Biochemist: The target is a DNA N-6-adenine-methyltransferase from Alphaproteobacteria, with this sequence: MIPFSSRTAATRDDWQTPLHYIAALGPFDLDPCANIDNPTRCAAKGFTIDHNGLAREWRGRVWLNPPYGGIAPAKAWLSKLARHGNGVALIPPRVGARWFHDVVLSTADAILFLKGRVAFIDPAAQQPVKGNNADSILIAYGAANVMAFEHCGLDGMLWKLRPAQAGAARNARP

The starting minibinder is: DDDDDDDDDFFEFLLKSNAFFKVFIKYLKDSDGISDDEVKKSAAEFKKLKLKKDKPIPIKDKGGEVILEIKFLNR

Where do they meet?

Structural biologist: The binder's first helix lies against a hydrophobic patch including target Val95, Phe113, Met157 and Trp159. Its second strand pairs with the target backbone from Gly156 to Arg162. Residues numbered up to 75 here are the binder's, and higher ones the target's. All structures and effects on binding are computational judgments, not measurements.

Biochemist: The first mutant combines p.Ser17Tyr, p.Tyr27Met, p.Gly33Leu and p.Phe46Tyr. What happens?

Structural biologist: Tyr27 touches Leu161 and Arg162, Phe46 grazes Trp159, and Ser17 and Gly33 make no steady contact. Predicted binding is improved, so this becomes the template, the best design so far and the basis for further changes. Tyr17 reaches Pro93 and Phe113, Met27 meets Leu105, Tyr46 grazes Met157, and Leu33 stays free. The binder shifts, engaging Phe13 as Phe11 lets go. Fuller hydrophobic coverage may help, but no single change can take the credit.

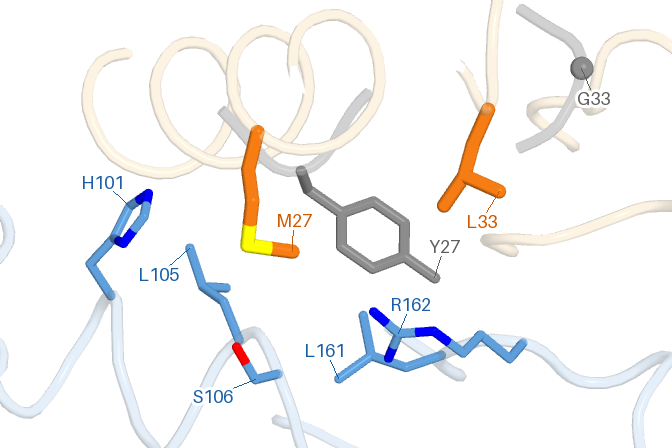
Changes p.Tyr27Met and p.Gly33Leu with target Leu105, Leu161 and Arg162; old side chains are gray, new ones orange and target residues blue. The close-ups each come from a single predicted structure, whose polar contacts are dashed; the text counts only contacts that most of the models share.

Biochemist: What about p.Val66Trp with p.Leu68Phe?

Structural biologist: Val66, in a loop, rests on Pro163, and strand residue Leu68 on Trp159. The predicted loss is large. Both new rings reach Leu161, and Trp66 hydrogen-bonds to Arg162 through the backbone, so lack of contact isn't the explanation. Their bulk may fit poorly here.

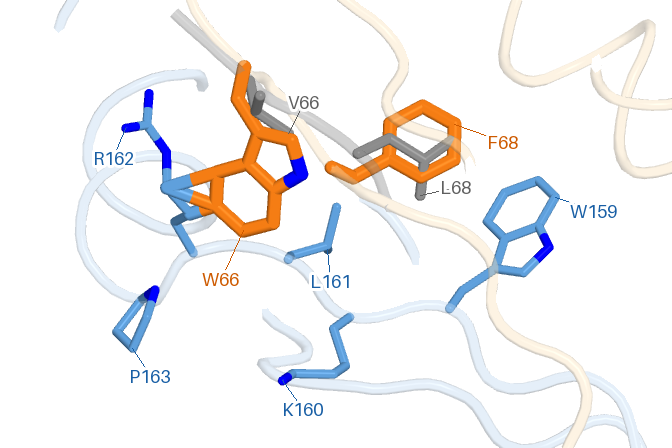
Changes p.Val66Trp and p.Leu68Phe beside target Trp159 to Pro163.

Biochemist: And p.Phe13Val, p.Asp61Asn, p.Leu68Val and p.Glu69Arg?

Structural biologist: Phe13 spans Phe113 to Lys115, Gly156 and Met157. Leu68 touches Trp159, Glu69 forms a salt bridge with Lys160, and Asp61 has no stable partner. The set is predicted to be severely damaging, with no reliable placement of the binder. Shrinking two hydrophobic side chains and putting a positive charge beside Lys160 could both contribute.

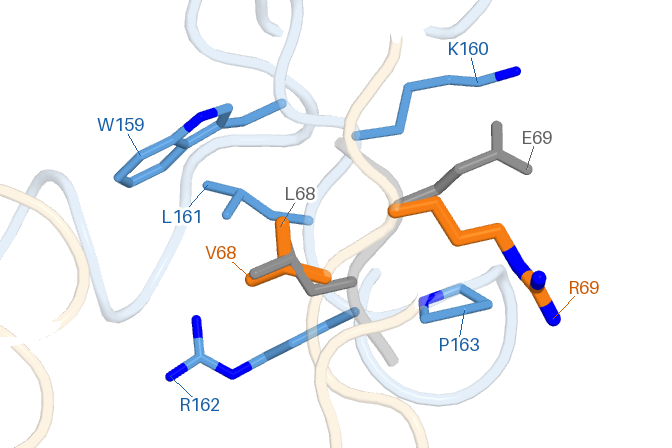
Changes p.Leu68Val and p.Glu69Arg near target Trp159 and Lys160.

Biochemist: How do p.Phe20Tyr, p.Val23Glu and p.Leu49Phe fare?

Structural biologist: Phe20 nestles among Pro93, Arg94, Val95, Phe100, Phe113 and Trp159. Val23 touches Val95 and His101, and Leu49 brushes Met157. This mutant ranks worse. Tyr20 keeps only Pro93 and Phe113, Glu23 keeps Val95, and Phe49 loses touch. A hydroxyl and a carboxylate probably suit this oily patch poorly.

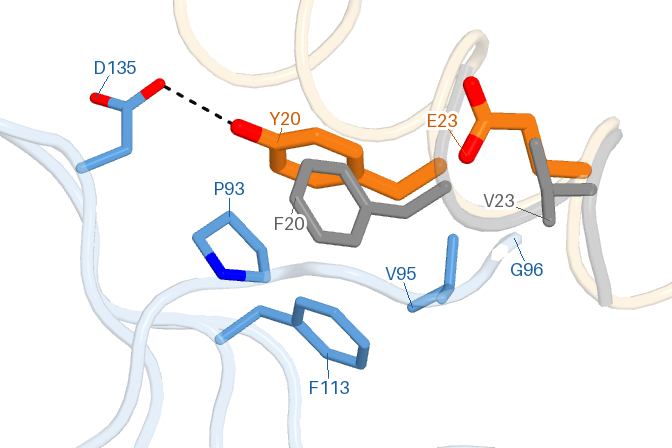
Changes p.Phe20Tyr and p.Val23Glu with target Pro93, Val95 and Phe113, the old binder overlaid on the new pose.

Biochemist: Take p.Tyr17Met with p.Glu69Asn.

Structural biologist: Tyr17 lies on Pro93 and Phe113, while Glu69 binds Lys160 through both backbone and charge. Predicted binding is essentially unchanged, and the template stays. Met17 covers Phe113 and Met157, and Asn69 keeps the backbone bond. The salt bridge seems dispensable, though a new one between Glu65 and Arg162 may compensate.

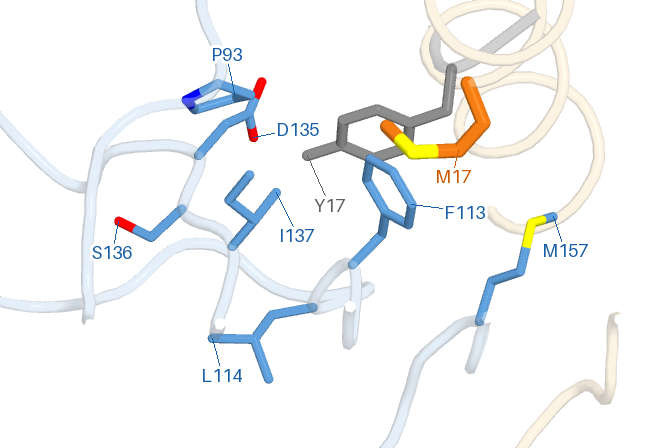
Change p.Tyr17Met among target Pro93, Phe113 and Met157.

Biochemist: Suppose p.Tyr17Met comes with p.Glu65Ile, p.Glu69Val and p.Leu73Gln.

Structural biologist: Tyr17 and Glu69 start as before. Glu65 skims Ala164, and Leu73 sits on Leu112 and Leu158, with a backbone bond to Gly156. The predicted effect is strongly negative, and the binding mode becomes uncertain. Since Met17 was tolerated earlier, suspicion falls on the others, perhaps polar Gln73 facing two leucines.

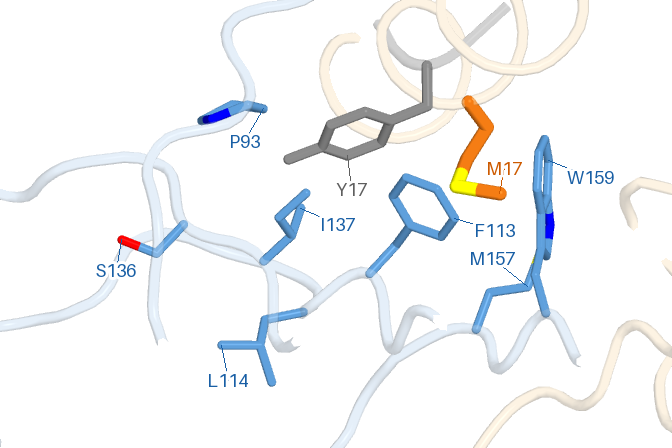
Change p.Tyr17Met with target Pro93, Phe113 and Trp159.

Biochemist: What follows from p.Phe20Leu, p.Tyr46Phe and p.Leu68Glu?

Structural biologist: Phe20 fills its hydrophobic niche, Tyr46 grazes Met157, and Leu68 leans on Trp159. Predicted binding is greatly reduced. Leu20 retains only Val95 and Phe113, while Phe46 still grazes Met157. Glu68 hydrogen-bonds to Trp159 and reaches Leu161, but that may not repay stripping water from its charge or leaving the niche underfilled.

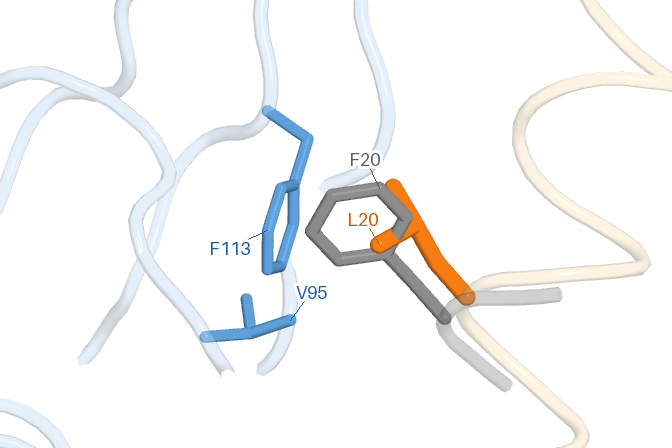
Change p.Phe20Leu with target Val95 and Phe113, the old binder overlaid on the new pose.

Biochemist: And p.Val23Thr, p.Ile70Glu and p.Phe72Leu?

Structural biologist: Val23 meets Val95 and His101. On the strand, Ile70 covers Met157 and Trp159, and Phe72 covers Met157. The result is a predicted loss. Thr23 keeps just Val95, and the strand positions keep their partners. That leaves charged Glu70 against two hydrophobic side chains, a plausible cost.

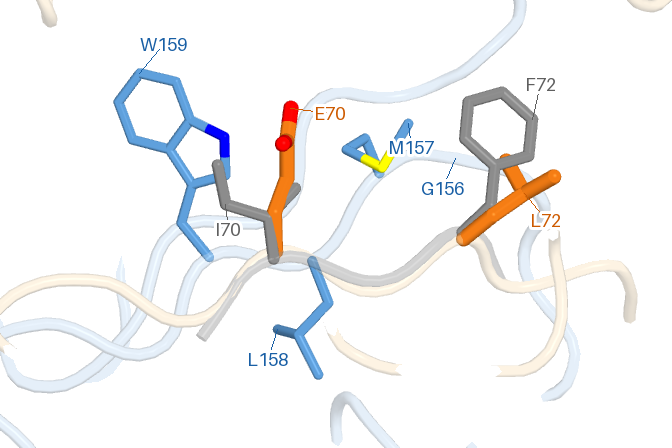
Changes p.Ile70Glu and p.Phe72Leu against target Met157 and Trp159.

Biochemist: Consider p.Val23Tyr, p.Ile70Gly, p.Lys71Trp and p.Asn74Trp.

Structural biologist: Val23 and Ile70 have those same contacts. Lys71 pairs with the Leu158 backbone, and Asn74 hydrogen-bonds to Gly153, Leu154 and Asp155. The mutant ranks far worse and has no dependable docked position. Glycine may loosen the strand, and tryptophan is unlikely to reproduce Asn74's polar bonds.

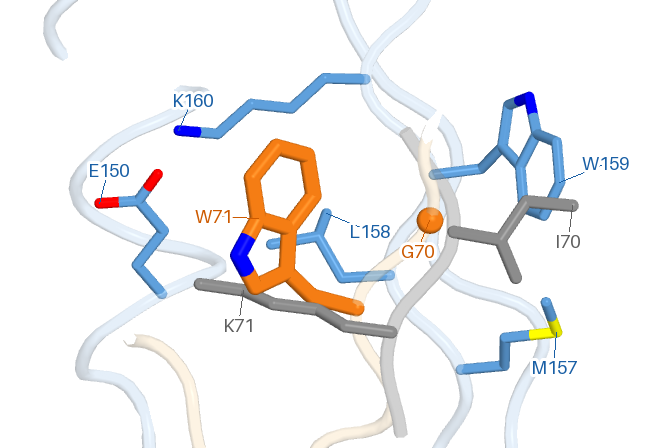
Changes p.Ile70Gly and p.Lys71Trp along target Met157 to Lys160.

Biochemist: What do p.Leu49Ile and p.Phe72Gly do?

Structural biologist: Both original residues meet Met157, Leu49 only faintly. The predicted effect is negative. Ile49 settles onto Met157, but Gly72 hardly reaches it or Gly156. Glycine probably leaves a gap and makes the strand too flexible.

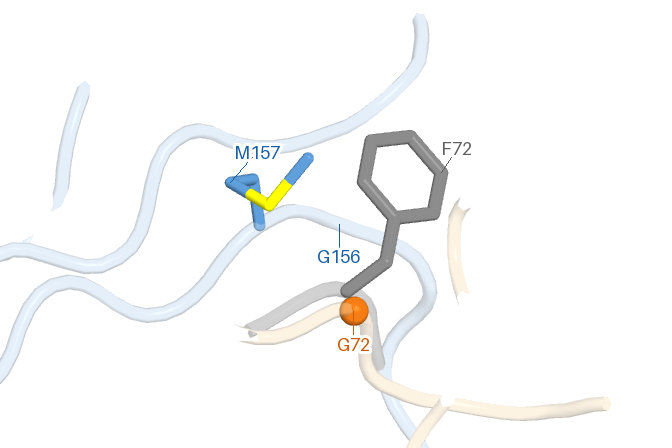
Change p.Phe72Gly beside target Gly156 and Met157.

Biochemist: How about p.Phe24Ser, p.Leu68Lys, p.Glu69Asp and p.Asn74His?

Structural biologist: Phe24 covers Leu105, Trp159 and Leu161. Leu68 also touches Trp159, Glu69 pairs with Lys160, and Asn74 bonds to the Gly153 to Asp155 loop. Predicted binding is sharply reduced, and no convincing complex forms. Losing two hydrophobic partners of Trp159 is a likely cause, though four changes blur the picture.

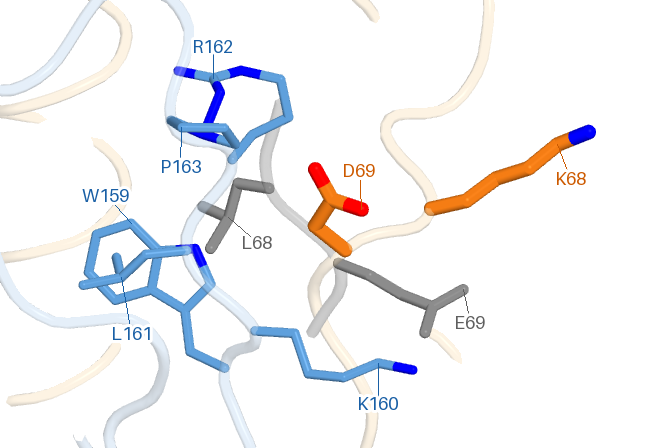
Changes p.Leu68Lys and p.Glu69Asp near target Trp159 and Lys160.

Biochemist: And p.Ile67Leu, p.Lys71Arg and p.Phe72Ile?

Structural biologist: Ile67 and Lys71 form backbone bonds with Arg162 and Leu158 respectively, and Phe72 rests on Met157. The trio is predicted to be advantageous and is carried into the template. Those contacts all persist, and Leu68 also reaches Leu161. Branched isoleucine favors strands, which may help, but the contacts explain little.

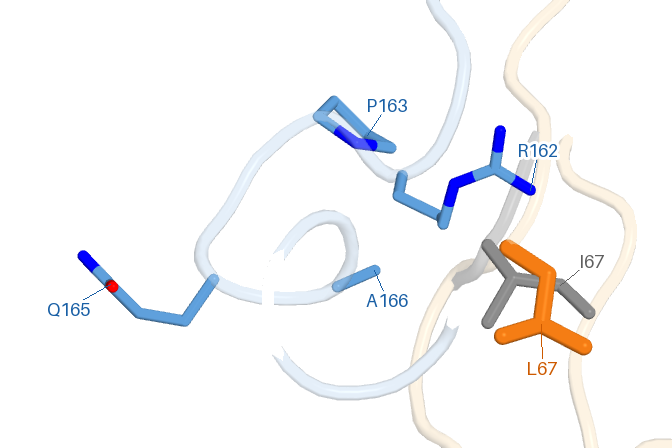
Change p.Ile67Leu beside target Arg162 and Pro163.

Biochemist: What about p.Asp9Glu with p.Phe24Tyr?

Structural biologist: Asp9 has no lasting contact, and Phe24 lies on Leu105, Trp159 and Leu161. The pair brings a predicted gain and joins the template. Tyr24 keeps all three partners, Glu9 stays free, and Tyr17 picks up Ile137. This spot apparently accommodates a hydroxyl, but the source of the gain is unclear.

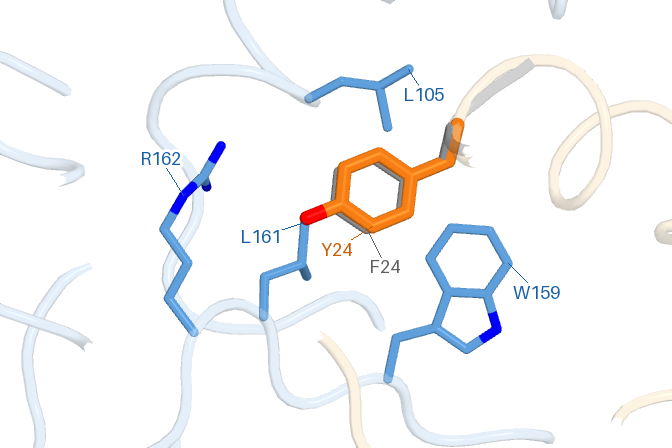
Change p.Phe24Tyr among target Leu105, Trp159 and Leu161.

Biochemist: Take p.Phe13Met, p.Leu14Ile, p.Leu68Thr and p.Ile70Gly.

Structural biologist: Phe13 bridges the Phe113 and Met157 strands, and Leu14 brushes Met157. Leu68 covers Trp159 and Leu161, and Ile70 covers Met157 and Trp159. This ranks much worse. Met13 and Ile14 preserve their contacts. Thr68 adds hydrogen bonds but loses Leu161, and Gly70 scarcely touches the target, so thinner packing along the strand is the likelier cause.

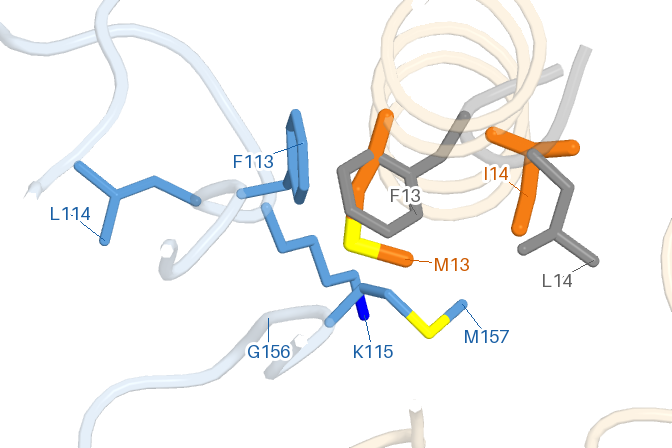
Changes p.Phe13Met and p.Leu14Ile near target Phe113, Lys115 and Met157.

Biochemist: What happens with p.Phe21Leu and p.Arg71Thr?

Structural biologist: Phe21 lies against Trp159, and Arg71 pairs with the Leu158 backbone. Predicted binding is reduced. Both contacts survive, although Tyr46 leaves Met157. Leucine may match the flat tryptophan ring less well than phenylalanine does.

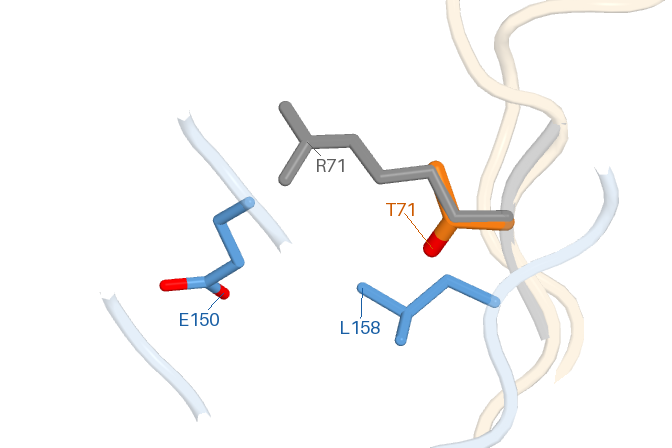
Change p.Arg71Thr with target Glu150 and Leu158.

Biochemist: And p.Arg71Thr with p.Phe10Met?

Structural biologist: Arg71 has that same backbone bond, and Phe10 skims Lys115. The pair is predicted to be tolerated, with no clear gain, so the template stays. Thr71 keeps the bond, and Met10 settles against Lys115. That points to p.Phe21Leu for the previous loss, unless Met10 masks a cost of Thr71.

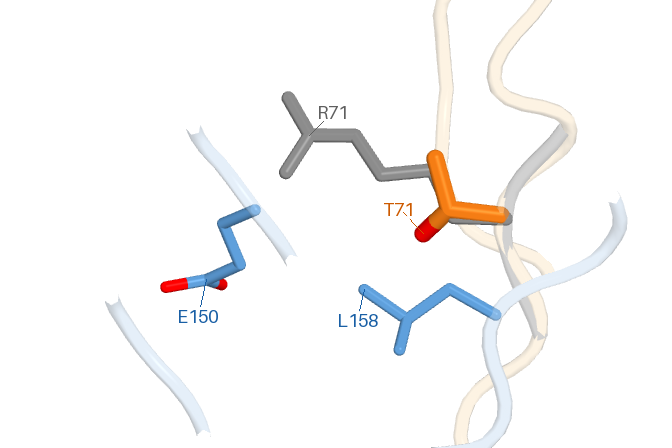
Change p.Arg71Thr shown against target Glu150 and Leu158.

Biochemist: Which design is best overall?

Structural biologist: The template carrying p.Asp9Glu, p.Ser17Tyr, p.Phe24Tyr, p.Tyr27Met, p.Gly33Leu, p.Phe46Tyr, p.Ile67Leu, p.Lys71Arg and p.Phe72Ile. It ranks far better than the start, with a confidently predicted interface. Its sequence is: DDDDDDDDEFFEFLLKYNAFFKVYIKMLKDSDLISDDEVKKSAAEYKKLKLKKDKPIPIKDKGGEVLLEIRILNR

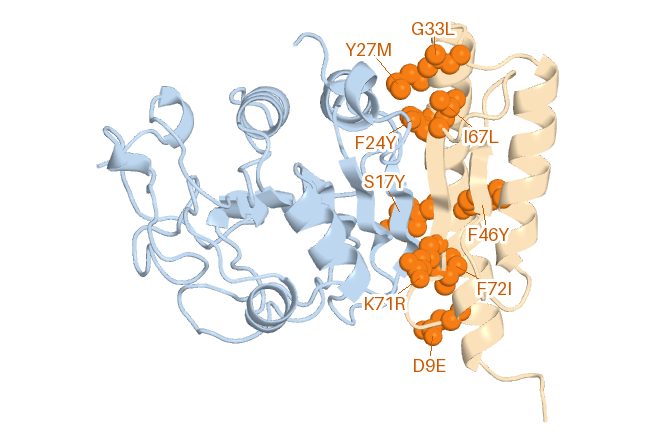
The final complex, with the target pale blue, the binder pale orange and side chains that differ from the start as orange spheres.

Biochemist: So what does this target want?

Structural biologist: The predictions favor a hydrophobic helix face beside a paired strand. On the helix, that means aromatics at 13, 20, 21 and 24, covering Phe113, Val95 and Trp159, with tyrosine or methionine at 17 and methionine at 27. On the strand, they favor Leu68, Ile70, Ile72 and Leu73 against the target's Met157 to Leu161, followed by Asn74 for hydrogen bonds. Positions 67, 69 and 71 pair through the backbone and allow some variation.

Because the changes come in groups, individual verdicts remain inferences. Still, the predictions argue against glycine in the strand, charge at 23, 68 or 70, and replacing Phe20 or Leu68, even when the replacement offers a new hydrogen bond.